Student: The target is a putative pterin-4-alpha-carbinolamine dehydratase from Archaea.

Target sequence: MENASVAEAVRRLASGKCVTCNDAKPFTVAEASERLKDLPGWVLQSGSIQKEFRFKSYLAGLDFADSLGKIAELENHHPDLFIGWRRVKVVLSTHAIRGLSQNDFVMAAKSELEYSKYEDSMRR

Starting minibinder: GLTFELNIYDEEGVLLVQIQARDYDDDDGTFYTVTAIFKDGEAFINFAEADQQVTDQEEKLEILEKLRSEDQLKEVVEKLIKALQ

Modelled complex:
């Protein structure tokens, strides 16, 4: 069961849109850390943020990856996805600035919302 | 056993400490993520077991105690325990 405050923060962040940021400065560790407070399980790694999601079946992982792919196309901001046995690792960065932008955190939150569909809605 | 990775970023007045660990003694190799952010004399610590936030204080301490058994993590984990209390 998620903390209600964190769940609300994720929904608010996920409601954002990814925007072109070719001229933006990458987030500092301080800026990234502030956003990570609302994304348990996500870690900063060499200019990226990432999290590994687990699933009850291999096909659930593939469905999740496909759904994220469609979201990434709509937002024009794409994660790297690594698909293993009942696991999908999502890695986000903004290549144009060689670092992190708000888009990365928006997409992380959208990944969390999409994943909630696979946790049997937390109530089953 | 326990495998782990410790990442520390210290810049611009912020200390970010991240521990990712997998405990293969549990079924399915339970995965833990502990993130601590120290700024302006304050600490924020969140915990995830698998991909879910851990909110119960006793469960958080159990995770830290498990991590403290690793000699290489002991000093960091003791600081986290103090910050959590």
């Amino acid at each position: 069961m998620e903390n209600a405050s964190v769940a609300e923060a994720v929904r608010r962040l996920a409601s954002g849109k990814c925007v072109t940021c070719n001229d933006a400065k990458p987030f500092t560790v301080a800026e990234a850390s502030e956003r990570l407070k609302d994304l348990p399980g996500w870690v900063l790694q060499s200019g990226s943020i990432q999290k590994e999601f687990r699933f009850k079946s291999y096909l659930a992982g593939l469905d999740f990856a496909d759904s994220l792919g469609k979201i990434a196309e709509l937002e024009n901001h794409h994660p790297d996805l690594f698909i293993g046995w009942r696991r999908v690792k999502v890695v986000l960065s903004t290549h144009a600035i060689r670092g992190l932008s708000q888009n990365d955190f928006v997409m992380a939150a959208k990944s969390e919302l999409e994943y909630s569909k696979y946790e049997d809605s937390m109530r089953r | 056993g326990l495998t782990f990775e410790l990442n520390i970023y210290d810049e611009e007045g912020v200390l970010l400490v991240q521990i990712q660990a997998r405990d293969y003694d549990d079924d399915d190799g339970t995965f833990y993520t502990v993130t601590a952010i120290f700024k302006d004399g304050e600490a924020f610590i969140n915990f995830a077991e698998a991909d879910q936030q851990v909110t119960d204080q006793e469960e958080k301490l159990e995770i830290l105690e498990k991590l403290r058994s690793e000699d290489q993590l002991k000093e960091v984990v003791e600081k986290l325990i103090k910050a959590l209390q």

Tutor: The structures are modeled, so every effect on binding is a prediction, not a measurement.

Student: Would I37E help or hurt the interaction with the target?

Tutor: Neither, really, by prediction, so the start remains the incumbent, our running best. The binder's Ile37 rests against the target's helical Ser33 and Lys37. Glutamate adds a hydrogen bond and a salt bridge to them, respectively, but repulsion from target Glu34 may cancel the benefit.

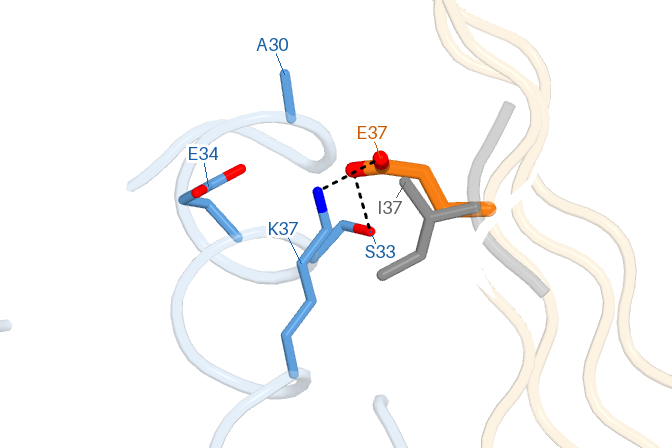
I37E beside target Ser33, Glu34 and Lys37, with the old side chain gray, the new one orange and target residues blue. These views use one predicted model apiece and draw its polar contacts as dashes; the text follows the consensus of the predictions, so the two can differ.

Student: How would Q18F with I37V change the binder's engagement?

Tutor: They weaken predicted engagement sharply. The binder's Gln18, on strand 2, hydrogen-bonds to the backbone of target Leu44, which a phenylalanine side chain cannot do. That may matter, but the complex is too uncertain to show new contacts.

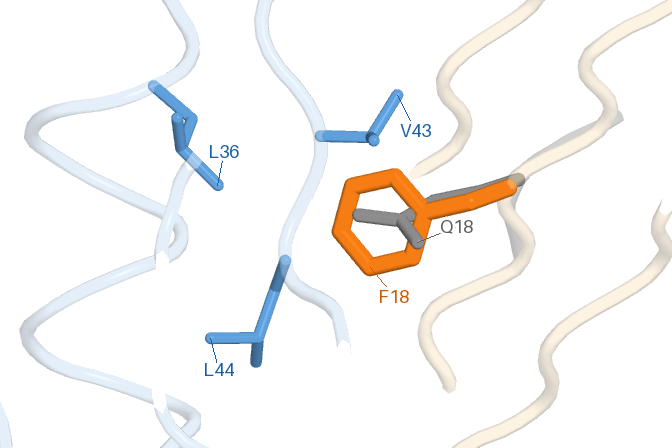
Q18F near target Leu36, Val43 and Leu44.

Student: I'm worried V14A with N46H might wreck binding. Should I be?

Tutor: No, they seem to leave predicted binding alone, and the incumbent stays. Alanine still reaches target Ala30. Histidine, on strand 4, keeps the contact with target Pro40, adds Lys37 and bonds to Leu36's backbone, without evident reward.

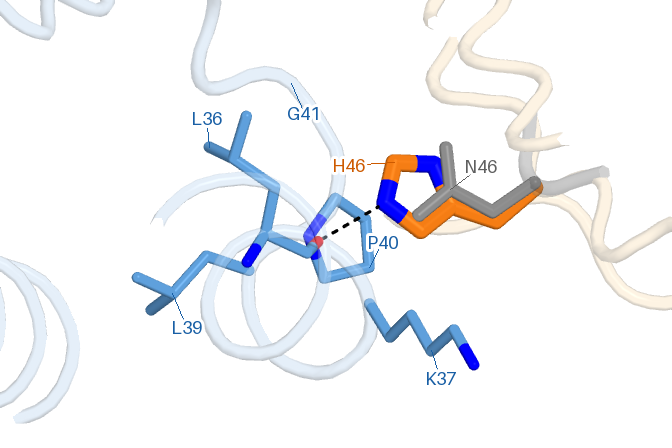
N46H among target Leu36, Lys37 and Pro40.

Student: Should E11W with I37L be avoided?

Tutor: Yes, predicted binding drops steeply. The binder's Glu11 touches target Val29, and Ile37 meets the helix. Bulky tryptophan or differently branched leucine might fit poorly, but without a reliable placement of this variant, the cause stays open.

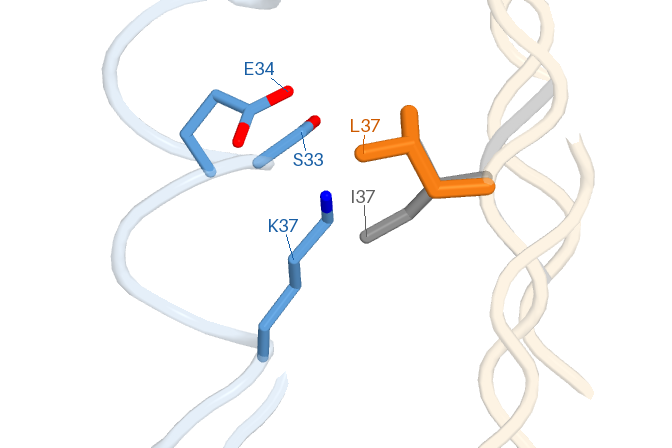
I37L facing target Ser33, Glu34 and Lys37.

Student: Does A50D undermine what the incumbent already does well?

Tutor: No, it is predicted to build on it, and is carried forward. This loop alanine only grazes target Arg54, whereas aspartate forms salt bridges with Arg54 and Arg87. The binder's Asp28 also pairs with Arg54. A polar partner apparently suits this positive patch.

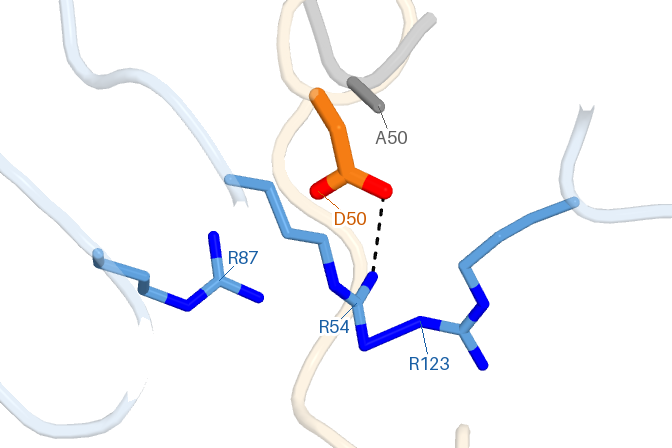
A50D with target Arg54, Arg87 and Arg123.

Student: Is combining L16Y, Q18M, D28Q and F44Q harmful or helpful?

Tutor: Very harmful, the predictions suggest. The incumbent uses Leu16 and Gln18 against target Leu44, Asp28 against Arg54 and Arg86, and Phe44 against Lys37. Removing Gln18's amide and Asp28's charge could be costly, though no dependable complex emerges to check.

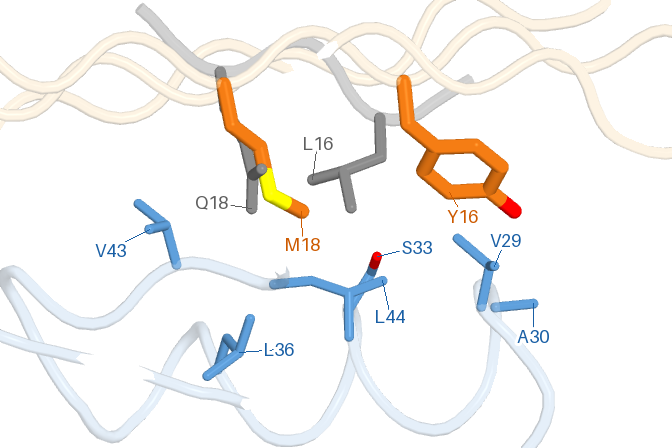
L16Y and Q18M around target Val29, Val43 and Leu44.

Student: Would E11V with T35L help or hurt?

Tutor: Help, by prediction, and both join the incumbent. Valine keeps glutamate's contact with target Val29. On strand 3, Thr35 only skims target Trp42 and Val43, while leucine settles against Leu36. Better hydrophobic matching plausibly outweighs losses such as binder Tyr9's bond to target Leu44, but neither edit is isolated.

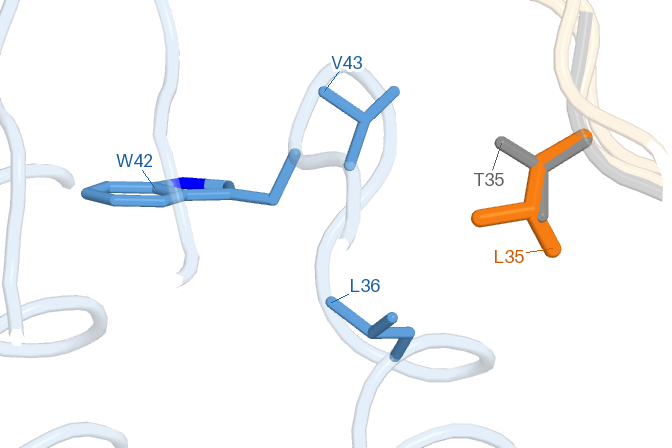
T35L near target Leu36, Trp42 and Val43.

Student: How would L16I, R22K, D50T and D51N change engagement?

Tutor: They greatly weaken it in the model. Position 16 shifts from target Leu44 to Val29 and Ser33. Lysine keeps the salt bridge to target Glu52, and Asn51 adds hydrogen bonds, but target Arg54 loses its bridges to binder positions 28 and 50. The losses may dominate.

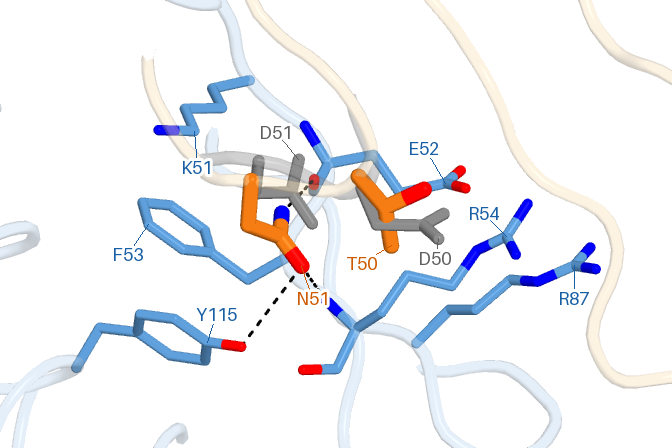
D51N and D50T by target Glu52, Arg54 and Tyr115.

Student: Should I worry about V11A, R22E, F44D and Q52R together?

Tutor: Yes, binding is predicted to worsen greatly. Glu22 pairs with target Arg87 instead of Glu52, Asp44 pairs with Lys37, and Arg52 remains peripheral. Meanwhile binder positions 9 and 11 leave target Val29, and Glu5 loses its bond to Gln45, suggesting that strand 1 loosens.

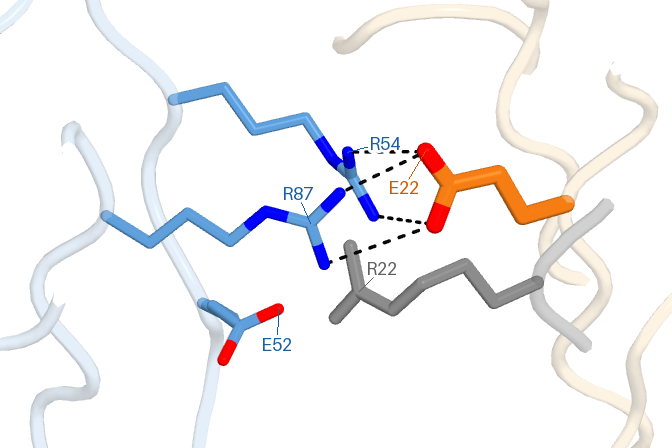
R22E among target Glu52, Arg54 and Arg87.

Student: Should R22H be avoided?

Tutor: Not necessarily; it's predicted to be neutral, so Arg22 stays. Histidine gives up the salt bridge to target Glu52 but also removes a positive charge beside Arg87, while binder Asn46 gains hydrogen bonds to the target backbone. These effects may balance.

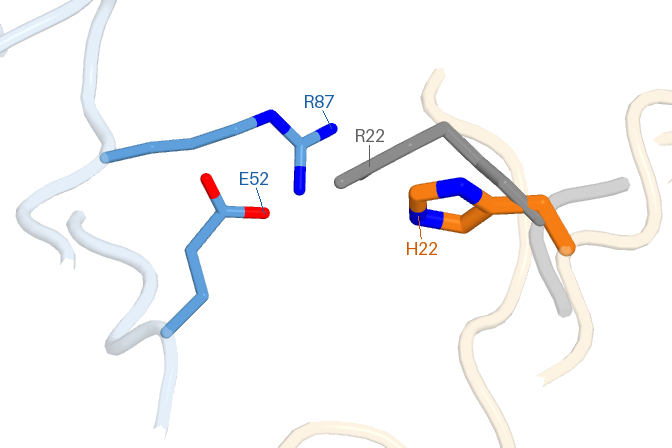
R22H beside target Glu52 and Arg87.

Student: Does Q18F alone undermine the incumbent?

Tutor: Yes, it severely undermines predicted binding. The ring lies against target Leu36, Val43 and Leu44, but glutamine's bond to the Leu44 backbone disappears, as do binder Leu16's contact there and Tyr9's bond to target Ser46. Hydrophobic bulk seems a poor substitute for satisfying that backbone group.

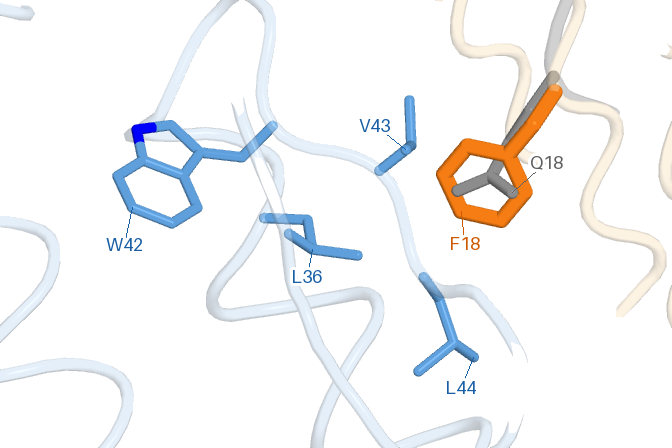
Q18F against target Leu36, Trp42, Val43 and Leu44.

Student: Is the step with T33V, D50N, D51G and K79A harmful or helpful?

Tutor: Helpful, going by the prediction, and all four are kept. Val33 still touches target Gly41, and Asn50 replaces the salt bridge to Arg54 with a hydrogen bond. Gly51 retains only its backbone bond to target Lys51, and position 79 has no lasting contact either way. Glycine may let the loop resettle, since binder Gln20, Phe31 and Asn46 gain contacts, but the credit cannot be divided.

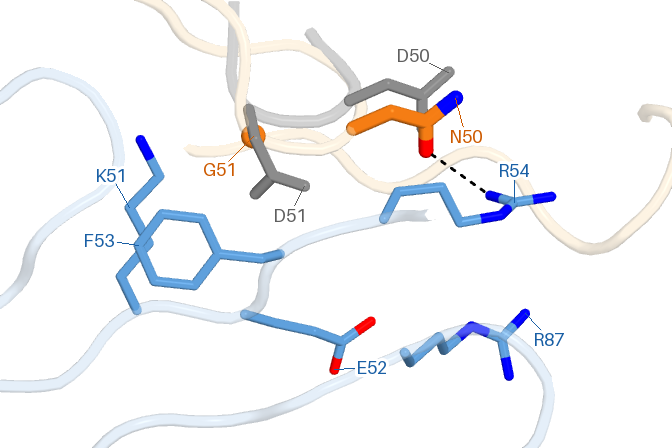
D51G and D50N along target Lys51, Phe53 and Arg54.

Student: Would T30S with F44M help or hurt?

Tutor: Neither, in the model, so the incumbent holds. Position 30 only brushes target Arg54 with either residue. Methionine leans on target Lys37 as phenylalanine does, probably because both suit lysine's hydrocarbon stem.

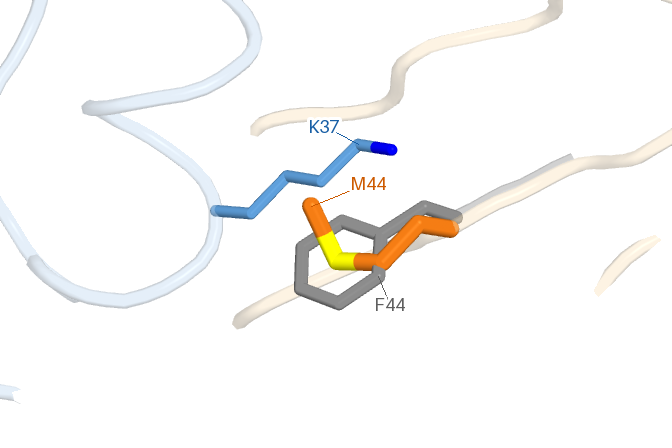
F44M next to target Lys37.

Student: How would G29D with N50D change engagement?

Tutor: They leave predicted engagement about unchanged and aren't kept. Position 29 stays at the fringe of the target's arginines. Asp50 restores the salt bridge to target Arg54, but asparagine's hydrogen bond seems to serve as well.

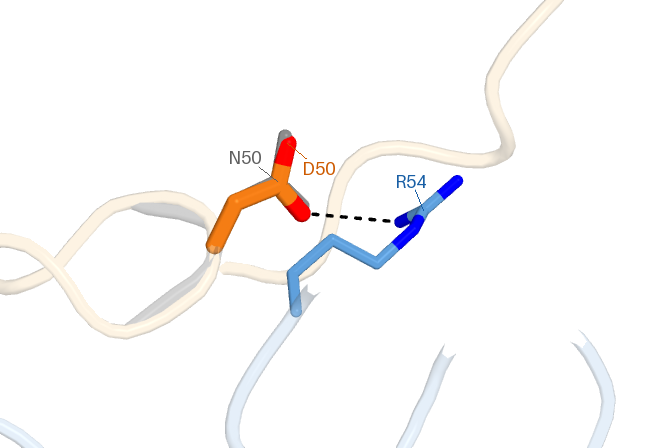
N50D facing target Arg54.

Student: I'm worried D10E might wreck binding. Should I be?

Tutor: No, computed binding hardly moves, and Asp10 stays. Neither acid makes a persistent target contact from this strand 1 position, so the extra length probably matters little.

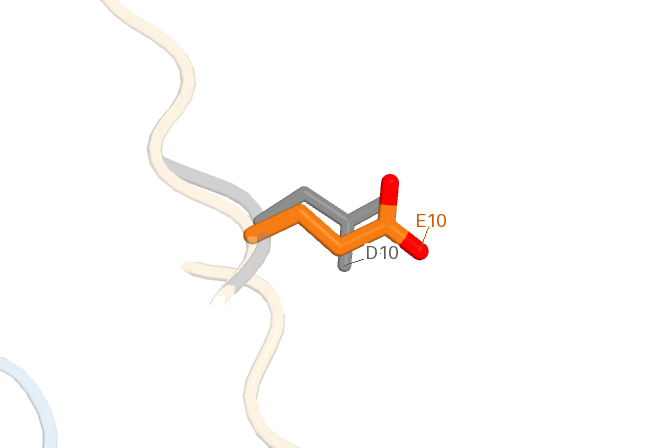
D10E, with no target residue near enough to draw.

Student: Should Q53P be avoided?

Tutor: Not necessarily; it's neutral in the model, though not adopted. Glutamine and proline both rest on target Pro40, and the binder's loop apparently tolerates the stiffer residue.

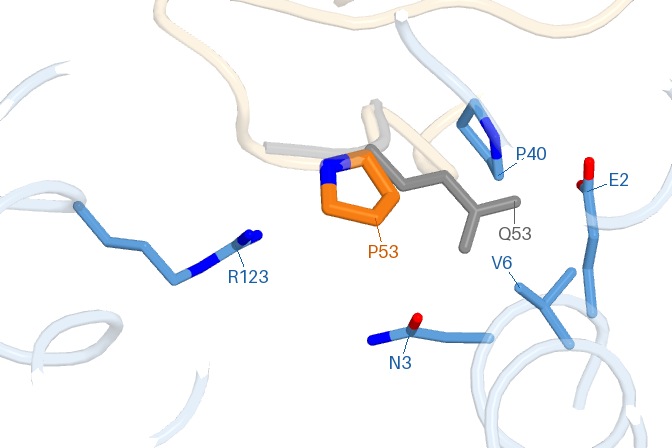
Q53P near target Asn3, Val6 and Pro40.

Student: Do V11G, E12D, F31L and Q52R undermine the incumbent?

Tutor: No, the variant is predicted to keep pace, without replacing it. Leu31 preserves the contact with target Glu52, while Asp12 and Arg52 scarcely reach the target. Binder positions 9 and 11 again leave target Val29, so that loss need not be damaging. The contacts don't explain why it is tolerated here.

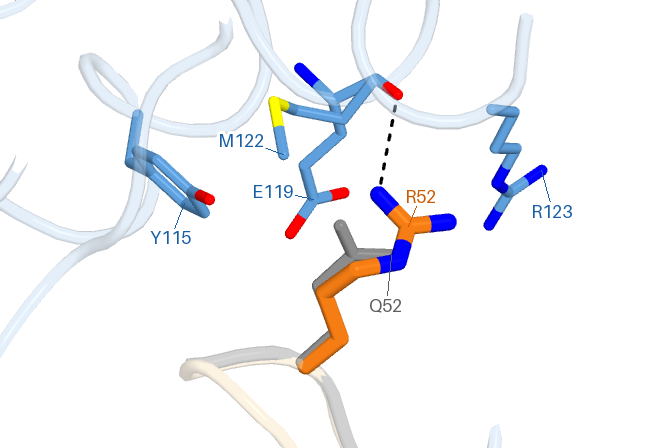
Q52R near target Tyr115, Glu119 and Met122.

Student: Is combining F44H, N50D, Q53P and D71E harmful or helpful?

Tutor: Neither, by prediction, so the incumbent stands. His44 keeps touching target Lys37 and bonds to its backbone, Asp50 bridges to Arg54 and Arg87, and Pro53 stays on Pro40. Position 71 remains off the interface. These look like comparable ways of meeting the same surface.

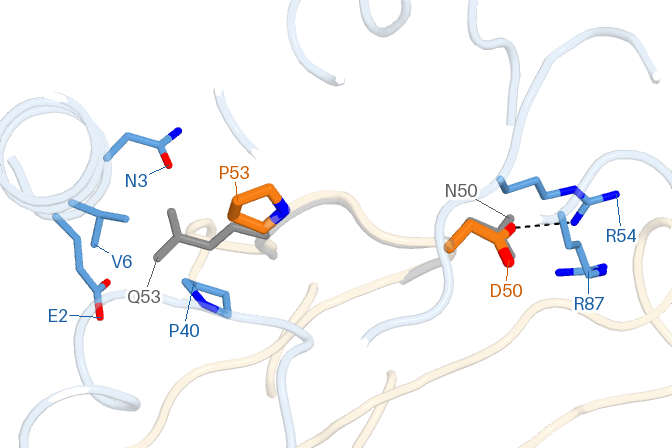
N50D and Q53P with target Pro40, Arg54 and Arg87.

Student: Which design comes out best overall?

Tutor: The one carrying E11V, T33V, T35L, A50N, D51G and K79A, which is predicted to bind far better than the start, with a confidently modeled interface.

Its sequence: GLTFELNIYDVEGVLLVQIQARDYDDDDGTFYVVLAIFKDGEAFINFAENGQQVTDQEEKLEILEKLRSEDQLKEVVEALIKALQ

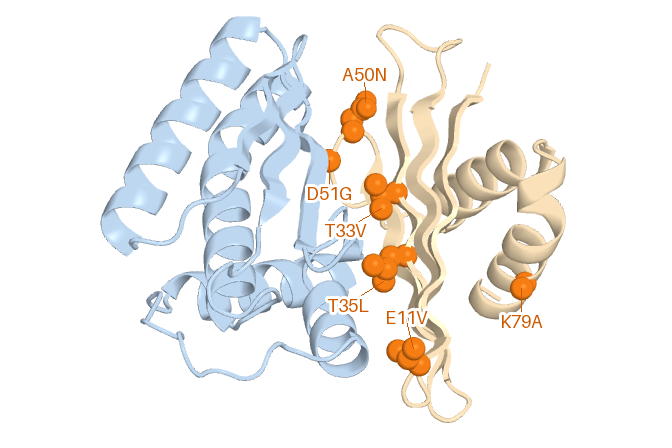
The whole final complex, with the target pale blue, the binder pale orange and side chains that differ from the start as orange spheres.

Student: So what does this target want from a binder?

Tutor: The predictions favor a sheet that combines hydrophobic contact with well-placed hydrogen bonds. The clearest case is binder Gln18, bonding to the backbone of target Leu44. Around it, Tyr9, Val11, Leu16 and Leu35 cover the target's Val29, Leu44 and Leu36, while Glu5 and Gln20 bond to target Gln45.

At the target's arginine patch, the favored designs keep binder Asp28 and offer Arg54 a side-chain oxygen from position 50, with aspartate or asparagine faring similarly. Binder positions 44 and 53 seem more permissive: phenylalanine, methionine or histidine can meet target Lys37, and glutamine or proline can meet Pro40.

The predictions argue most directly against phenylalanine at position 18. Replacing Leu16 or Asp28 also deserves caution, although those edits appear only in combinations. Avoid assuming that an extra salt bridge improves predicted binding, especially where a like charge sits next door.